# Side-chain preferences of an antibody Fv against a DUF4177 protein

The target is a DUF4177 domain-containing protein from Cystobacterineae.

Target sequence: MAPRRFEYRLVQSQEGRVTFVNGHWAGRVPIEEASRSTKPFESCLSVVDWLQTEGQQGWELVSATVEAAGGQNLTRLYLKRELG

Starting Fv, numbered sequentially along each chain: VH: QITLKESGPTLVKPTQTLTLTCTFSGFSRSTKRVIDSWIRQPPGKALEWLASIIFFGIKHYNPSLKSRLTVTKDTSKNQVVLTMTNMDPVDTATYYCARLTDSNELYWGQGTLVTVSS VL: DIQMTQSPSSLSTSVGDRVTITCRASQDISNDLAWYQQKPGKAPKLLIYDATTLFSGVASRFSGSGSGTDFTFTISSLQPEDVATYFCQQDYFFPLTFGQGTKLEIK

Computed backbone of the complex, before any changes:
Amino acid sequence: MAPRRFEYRLVQSQEGRVTFVNGHWAGRVPIEEASRSTKPFESCLSVVDWLQTEGQQGWELVSATVEAAGGQNLTRLYLKRELG
Amino acid sequence: QITLKESGPTLVKPTQTLTLTCTFSGFSRSTKRVIDSWIRQPPGKALEWLASIIFFGIKHYNPSLKSRLTVTKDTSKNQVVLTMTNMDPVDTATYYCARLTDSNELYWGQGTLVTVSS
Amino acid sequence: DIQMTQSPSSLSTSVGDRVTITCRASQDISNDLAWYQQKPGKAPKLLIYDATTLFSGVASRFSGSGSGTDFTFTISSLQPEDVATYFCQQDYFFPLTFGQGTKLEIK
């Protein structure tokens, strides 16, 4: 039997919103505009909405970790999807 | 519900570096996403924004002054510090710190007059 | 950078009168506009945020309206304690910018 194969995605969440997917900005406005905004993450989907959308595309949450950065929590989500 | 207080010298000489400290006190309910700002007002003139530090330590500076400004934040001491280099008499102003909370409440300190004179 | 143009620069009127002050942004700032009252020697006091929302503890005679680029601040019936300078501020983009202020006096 051939081994099951997976692809992986590292997702960054800040303020309960998905900001980066594999290092790429995930907001609906360009990162340059977001960087000038007083609400830089407002154009980003909530983690729950993002997981729901990506789950319909076969992505499964494997693990989440939290670390402190600049007095705020930075959450990393590790997802996988089966190839094949 | 929170109180802000500016502290630092009230008189500096031209070319000297100004360091101002904003100290936060009072009951602040978990204001995780705050914007802390420094603003000045020359006597009889409009307010001028200087710098802000937001969550994750992201900093923004007034473009016309950015080479002279540094803002830092020490959450363990509840302090935000502004440093402004190469002071000139035109920099004489009342300097305020302010905090905008994630519920859009804005708190100002009382202000401190800084006079730049020989 | 977003410029805030405030009008009028000064206003003298009578107790009980309706006062209207306008603020125009050089680009769309949605409703990210605040109105402040400042008395001499005092820090600014927030009156209105998000263009229309009255800050806690502020008298109901103060109000704000508008969105996008054109905003209006109103005092429905001027009181003696309302003598102050009033100004707007946008908090949509950095750099944060302020209107130049309106000095309000009583005749």

All structures and binding outcomes described here are computational estimates, and none has been measured.

## The CDR loops around target Glu15 and Thr38

Heavy Arg33Phe + light Tyr92His decreases predicted affinity relative to the start, which remains the parent sequence. In the parent, heavy Arg33 rests against target Glu15, and light Tyr92 forms a backbone-to-backbone hydrogen bond with target Thr38. The candidate cannot be placed reliably on the target, and neither swap can be blamed alone.

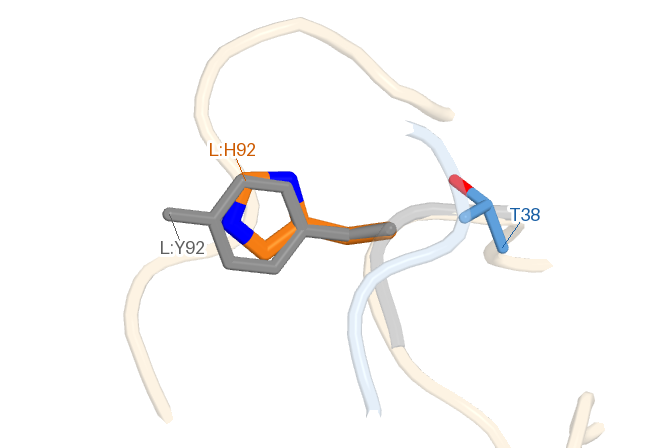
Light Tyr92His beside target Thr38, with the old side chain gray, the new one orange and the target blue. Throughout, dashed lines are the polar contacts of just the one model drawn; a bond that most other predictions lack is treated as absent in the text.

Heavy Phe55Tyr + heavy Asp102Glu leaves computed binding about level. Tyr55 retains the phenylalanine's contacts with target Pro40 and Phe41 but gives up Glu15 and Gln72, while heavy Phe56 loses target Asn73. Neither acid at heavy 102 engages the target steadily. The parent is kept.

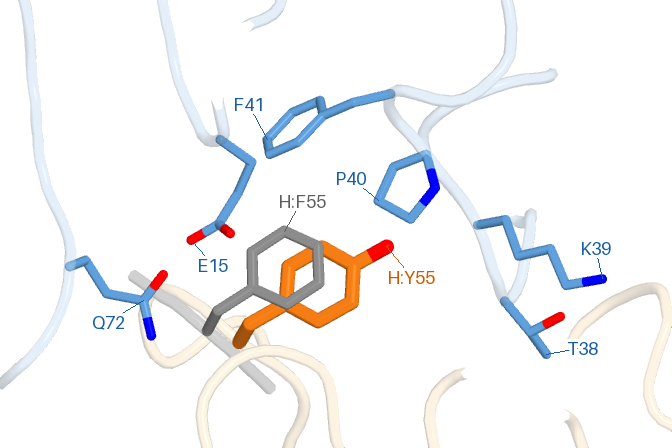
Heavy Phe55Tyr with target Glu15, Pro40, Phe41 and Gln72.

With heavy Gly57Asp + light Asp91Leu, predicted affinity increases, and both swaps enter the parent sequence. Unlike the glycine, Asp57 lies against target Gly70 and bonds to it backbone to backbone. Light 91 keeps its main-chain hydrogen bond to target Thr38, while heavy Lys32 loses its own to target Gln72. The Gly70 contact may explain the gain, but so may removing a charge near Thr38.

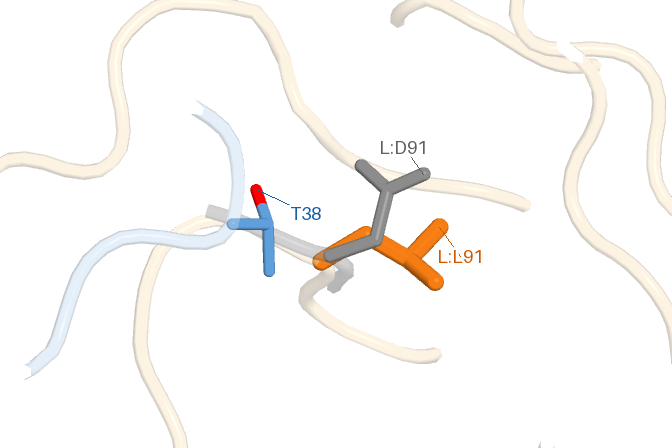
Light Asp91Leu beside target Thr38.

## Heavy CDR1 and light CDR3

Heavy Lys32Asn ranks lower. Asn32 reaches target Glu15 where the lysine had no stable partner, but the binder shifts. Heavy Thr31 and Arg33 gain hydrogen bonds, while heavy Phe55 leaves target Glu15 and heavy Phe56 leaves target Gln14 and Phe41. The new contacts may not fully repay the lost aromatic packing.

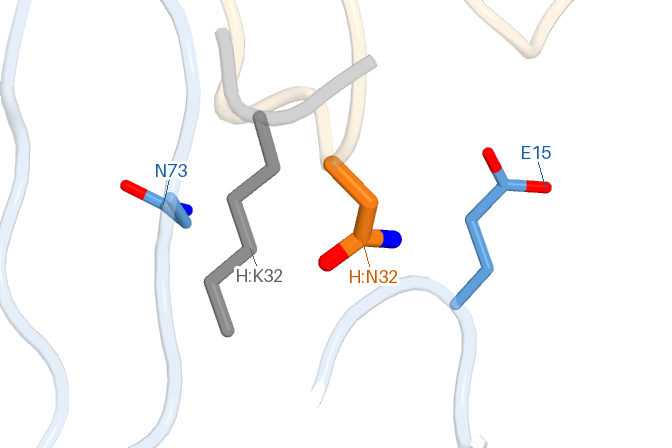
Heavy Lys32Asn near target Glu15 and Asn73, with the old binder overlaid on the new pose.

For heavy Lys32Asp + light Phe93Leu, predicted affinity is essentially unchanged, and the parent stands. The binder again shifts and sheds the same aromatic contacts. Asp32, however, lies against target Gln14 and Glu15 and hydrogen-bonds to both and to Asn73, which may compensate better than asparagine does. Light Leu93 still meets target Arg36 and Ser37, but not Glu33.

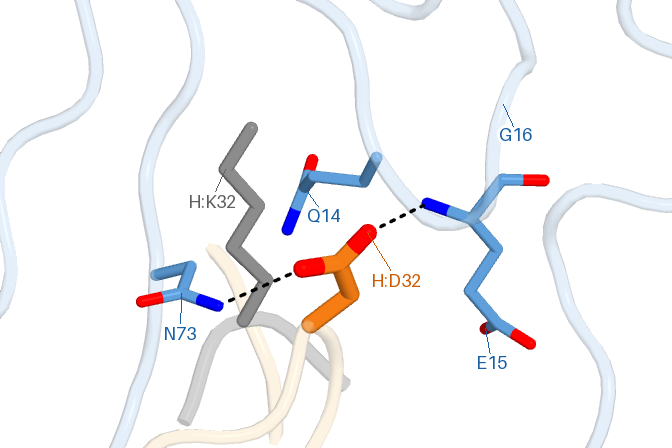
Heavy Lys32Asp near target Gln14, Glu15 and Asn73, with the old binder overlaid on the new pose.

Computed binding goes down sharply with light Phe94Gly. The parent's phenylalanine covers target Ser37 and Thr38 while its backbone bonds to that of Arg36, whereas the candidate yields no trustworthy complex. Glycine could in principle make the same bond, so the likely causes are the missing ring and a more flexible loop.

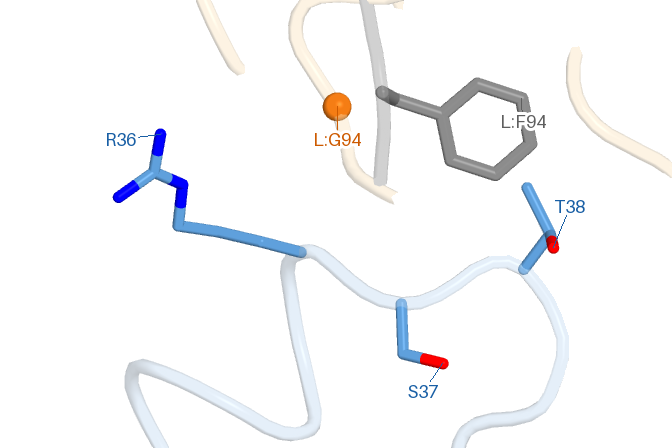
Light Phe94Gly with target Arg36, Ser37 and Thr38.

## Heavy CDR2 and the surrounding loops

Heavy Phe56Asp + light Leu96Asp ranks lower. Heavy Phe56 sits among target Gln14, Glu15, Phe41, Ala69, Gln72, Asn73 and Leu74, a patch formed largely by strands. Aspartate holds none of these contacts, as might be expected of a short, charged group facing nonpolar side chains and a glutamate. Light 96 only grazes target Thr38 before and after, although its new charge could also matter.

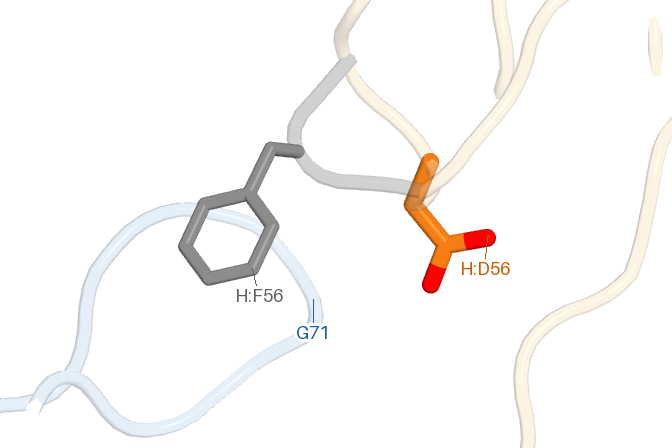
Heavy Phe56Asp near target Gly71, with the old binder overlaid on the new pose.

Predicted affinity decreases greatly with heavy Phe56Trp + light Phe94Thr. Of its patch, Trp56 keeps only target Gln14, while Thr94 adds hydrogen bonds to target Arg36 but no longer covers Ser37 and Thr38. The binder moves, and heavy Asp57 loses its packing against target Gly70. The indole may be too bulky, though the missing light-chain ring could matter as much.

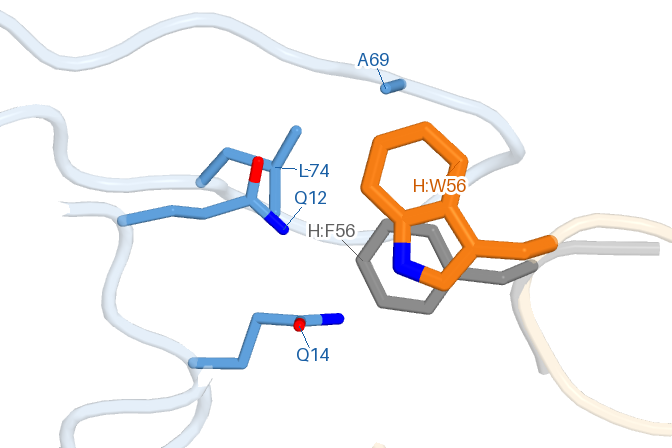
Heavy Phe56Trp near target Gln14, Ala69 and Leu74, with the old binder overlaid on the new pose.

Heavy Ile54Met ranks higher and becomes the parent sequence. Isoleucine contacts only target Pro40, whereas methionine reaches Thr38 as well. Its longer, unbranched side chain probably follows this target loop more closely, outweighing the loss of contact between heavy Phe55 and target Glu15.

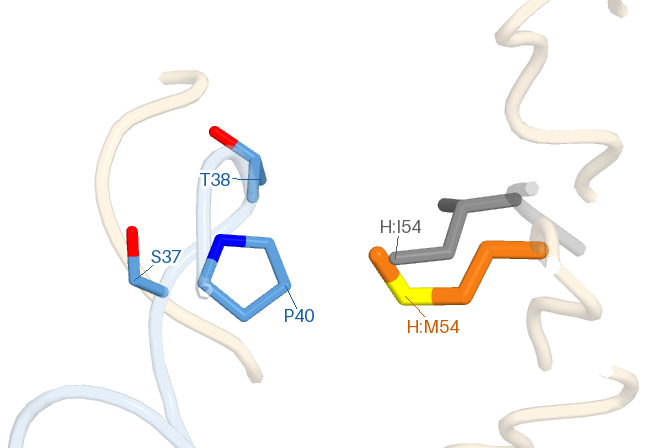
Heavy Ile54Met with target Ser37, Thr38 and Pro40.

Computed binding holds roughly steady with heavy Asn104Asp, which is not carried forward. In heavy CDR3, a glancing contact with target Lys39 becomes a salt bridge. The cost of stripping water from the charges may cancel their attraction.

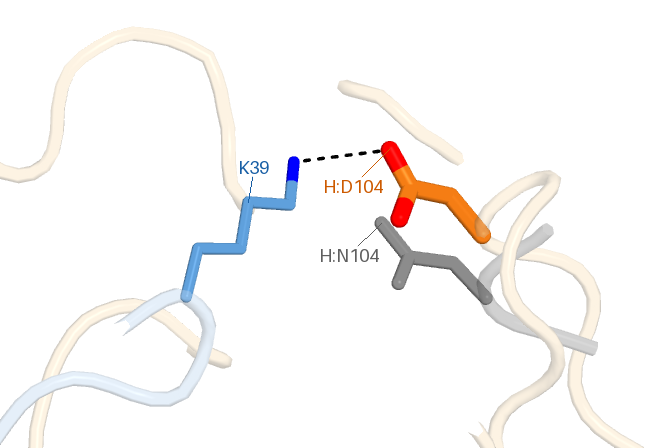
Heavy Asn104Asp beside target Lys39.

With heavy Ile35Asn + heavy Phe56Met, computed binding goes down. Position 35 exchanges packing against target Thr38 for a hydrogen bond to its backbone, and Met56 retains only target Gln72. Heavy Phe55 regains target Glu15 but loses Pro40. A flexible chain seems a poor substitute for the flat ring, although the swaps are not tested separately.

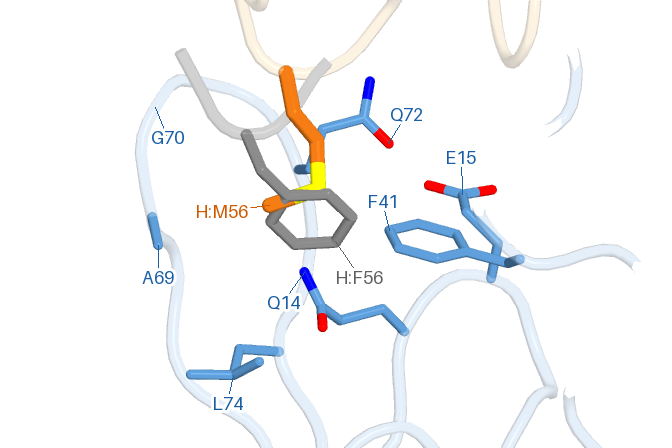
Heavy Phe56Met among target Gln14, Phe41, Ala69, Gln72 and Leu74.

Heavy Phe55Gly + heavy Phe56Tyr increases predicted affinity, and both swaps join the parent sequence. Tyr56 occupies the same patch as phenylalanine, and its hydroxyl adds hydrogen bonds to the backbone of target Glu15 and Asn73. Gly55 gives up target Pro40 and Phe41 and merely skims Gly70 and Gln72, while heavy Met54 loses target Thr38. The hydroxyl plausibly anchors the ring and glycine may give it room, but the gain belongs to the pair.

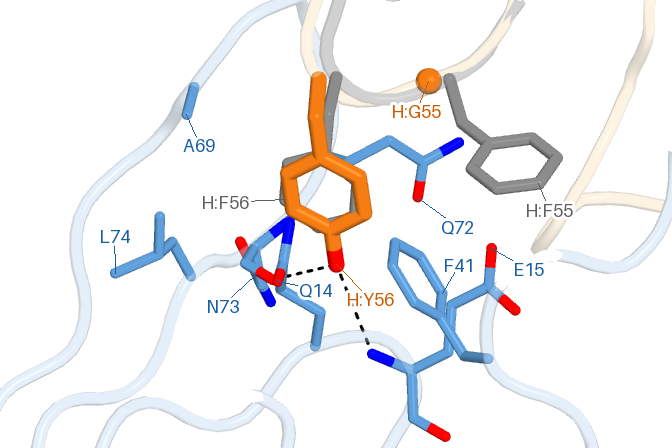
Heavy Phe55Gly + heavy Phe56Tyr among target Gln14, Glu15, Phe41, Asn73 and Leu74.

The candidate carrying heavy Met54Leu + heavy Asn104Tyr ranks lower. Leucine meets target Pro40 as methionine does, and Tyr104 lies against target Lys39, which the asparagine hardly reaches. These contacts do not explain the decline.

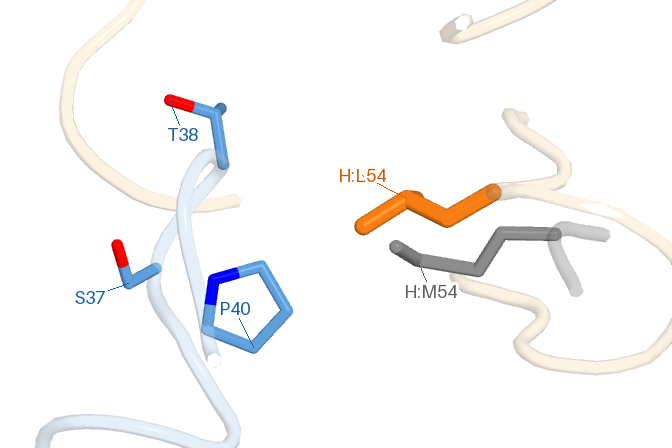
Heavy Met54Leu with target Ser37, Thr38 and Pro40.

For heavy His60Leu + light Leu96Asn, computed binding goes down steeply. In the parent, His60 only brushes target Ser35, as Leu96 does Thr38, and the candidate has no dependable bound model. Such marginal contacts cannot account for the loss, so one or both residues may instead support the binder's loops.

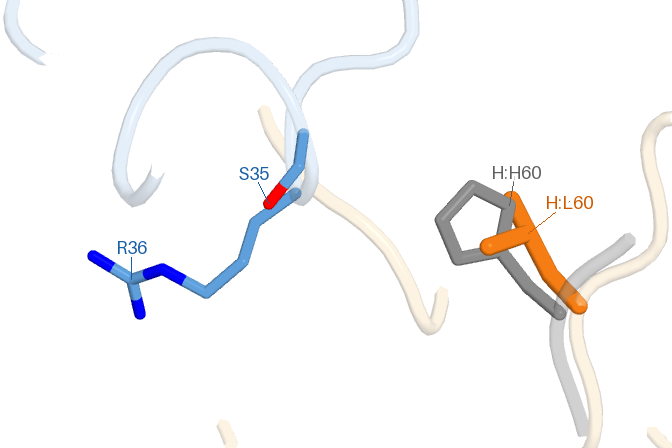
Heavy His60Leu near target Ser35 and Arg36, with the candidate overlaid on the parent's pose.

Heavy Gly55Gln + light Phe94Ser ranks far lower, and its placement on the target is uncertain. Serine removes the ring that covers target Ser37 and Thr38, echoing the glycine and threonine swaps at light 94. Glutamine adds bulk near target Gly70 and Gln72 and may also contribute.

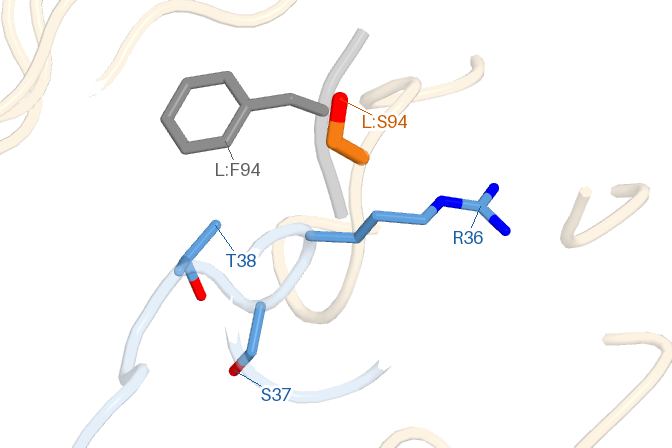
Light Phe94Ser with target Arg36, Ser37 and Thr38.

## The interface as a whole

The best design carries heavy Ile54Met + heavy Phe55Gly + heavy Phe56Tyr + heavy Gly57Asp + light Asp91Leu. It ranks far higher than the start, and its interface is predicted with confidence.

Final sequence: VH: QITLKESGPTLVKPTQTLTLTCTFSGFSRSTKRVIDSWIRQPPGKALEWLASIMGYDIKHYNPSLKSRLTVTKDTSKNQVVLTMTNMDPVDTATYYCARLTDSNELYWGQGTLVTVSS VL: DIQMTQSPSSLSTSVGDRVTITCRASQDISNDLAWYQQKPGKAPKLLIYDATTLFSGVASRFSGSGSGTDFTFTISSLQPEDVATYFCQQLYFFPLTFGQGTKLEIK

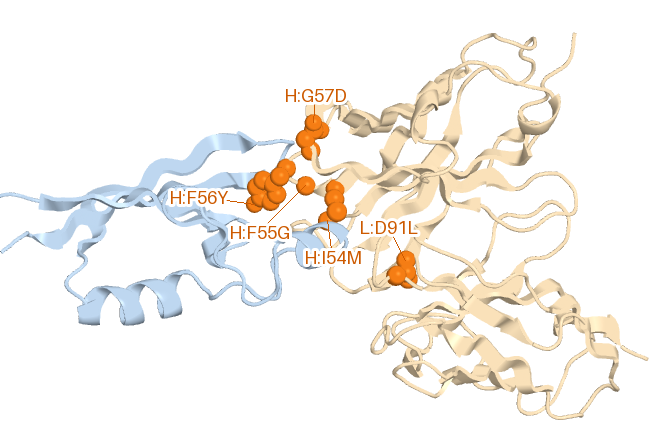
The final complex, with the target pale blue, the binder pale orange and side chains that differ from the start as orange spheres.

The predictions favor a binder anchored by aromatic side chains at heavy 56 and light 94. At heavy 56 they prefer tyrosine, paired with glycine at 55, filling the patch around target Phe41 and Leu74 and bonding to the target backbone. At light 94 they prefer phenylalanine over target Ser37 and Thr38, while the main chain of light 91, 92 and 94 holds that same loop at Arg36 and Thr38.

Around these anchors, the favored design has a flexible methionine at heavy 54 against target Pro40, a nonpolar isoleucine at heavy 35 against Thr38, and light Asp32 in a salt bridge with Lys39. Heavy Asp57 and light Leu91 are supported only as a pair.

The predictions argue against small or polar residues at light 94 and asparagine at heavy 32. From combined swaps, they also caution against aspartate, methionine or tryptophan at heavy 56, polar residues at light 96, and disturbing heavy Arg33, heavy His60 or light Tyr92. Added hydrogen bonds appear most useful where the aromatic packing at both anchors is preserved.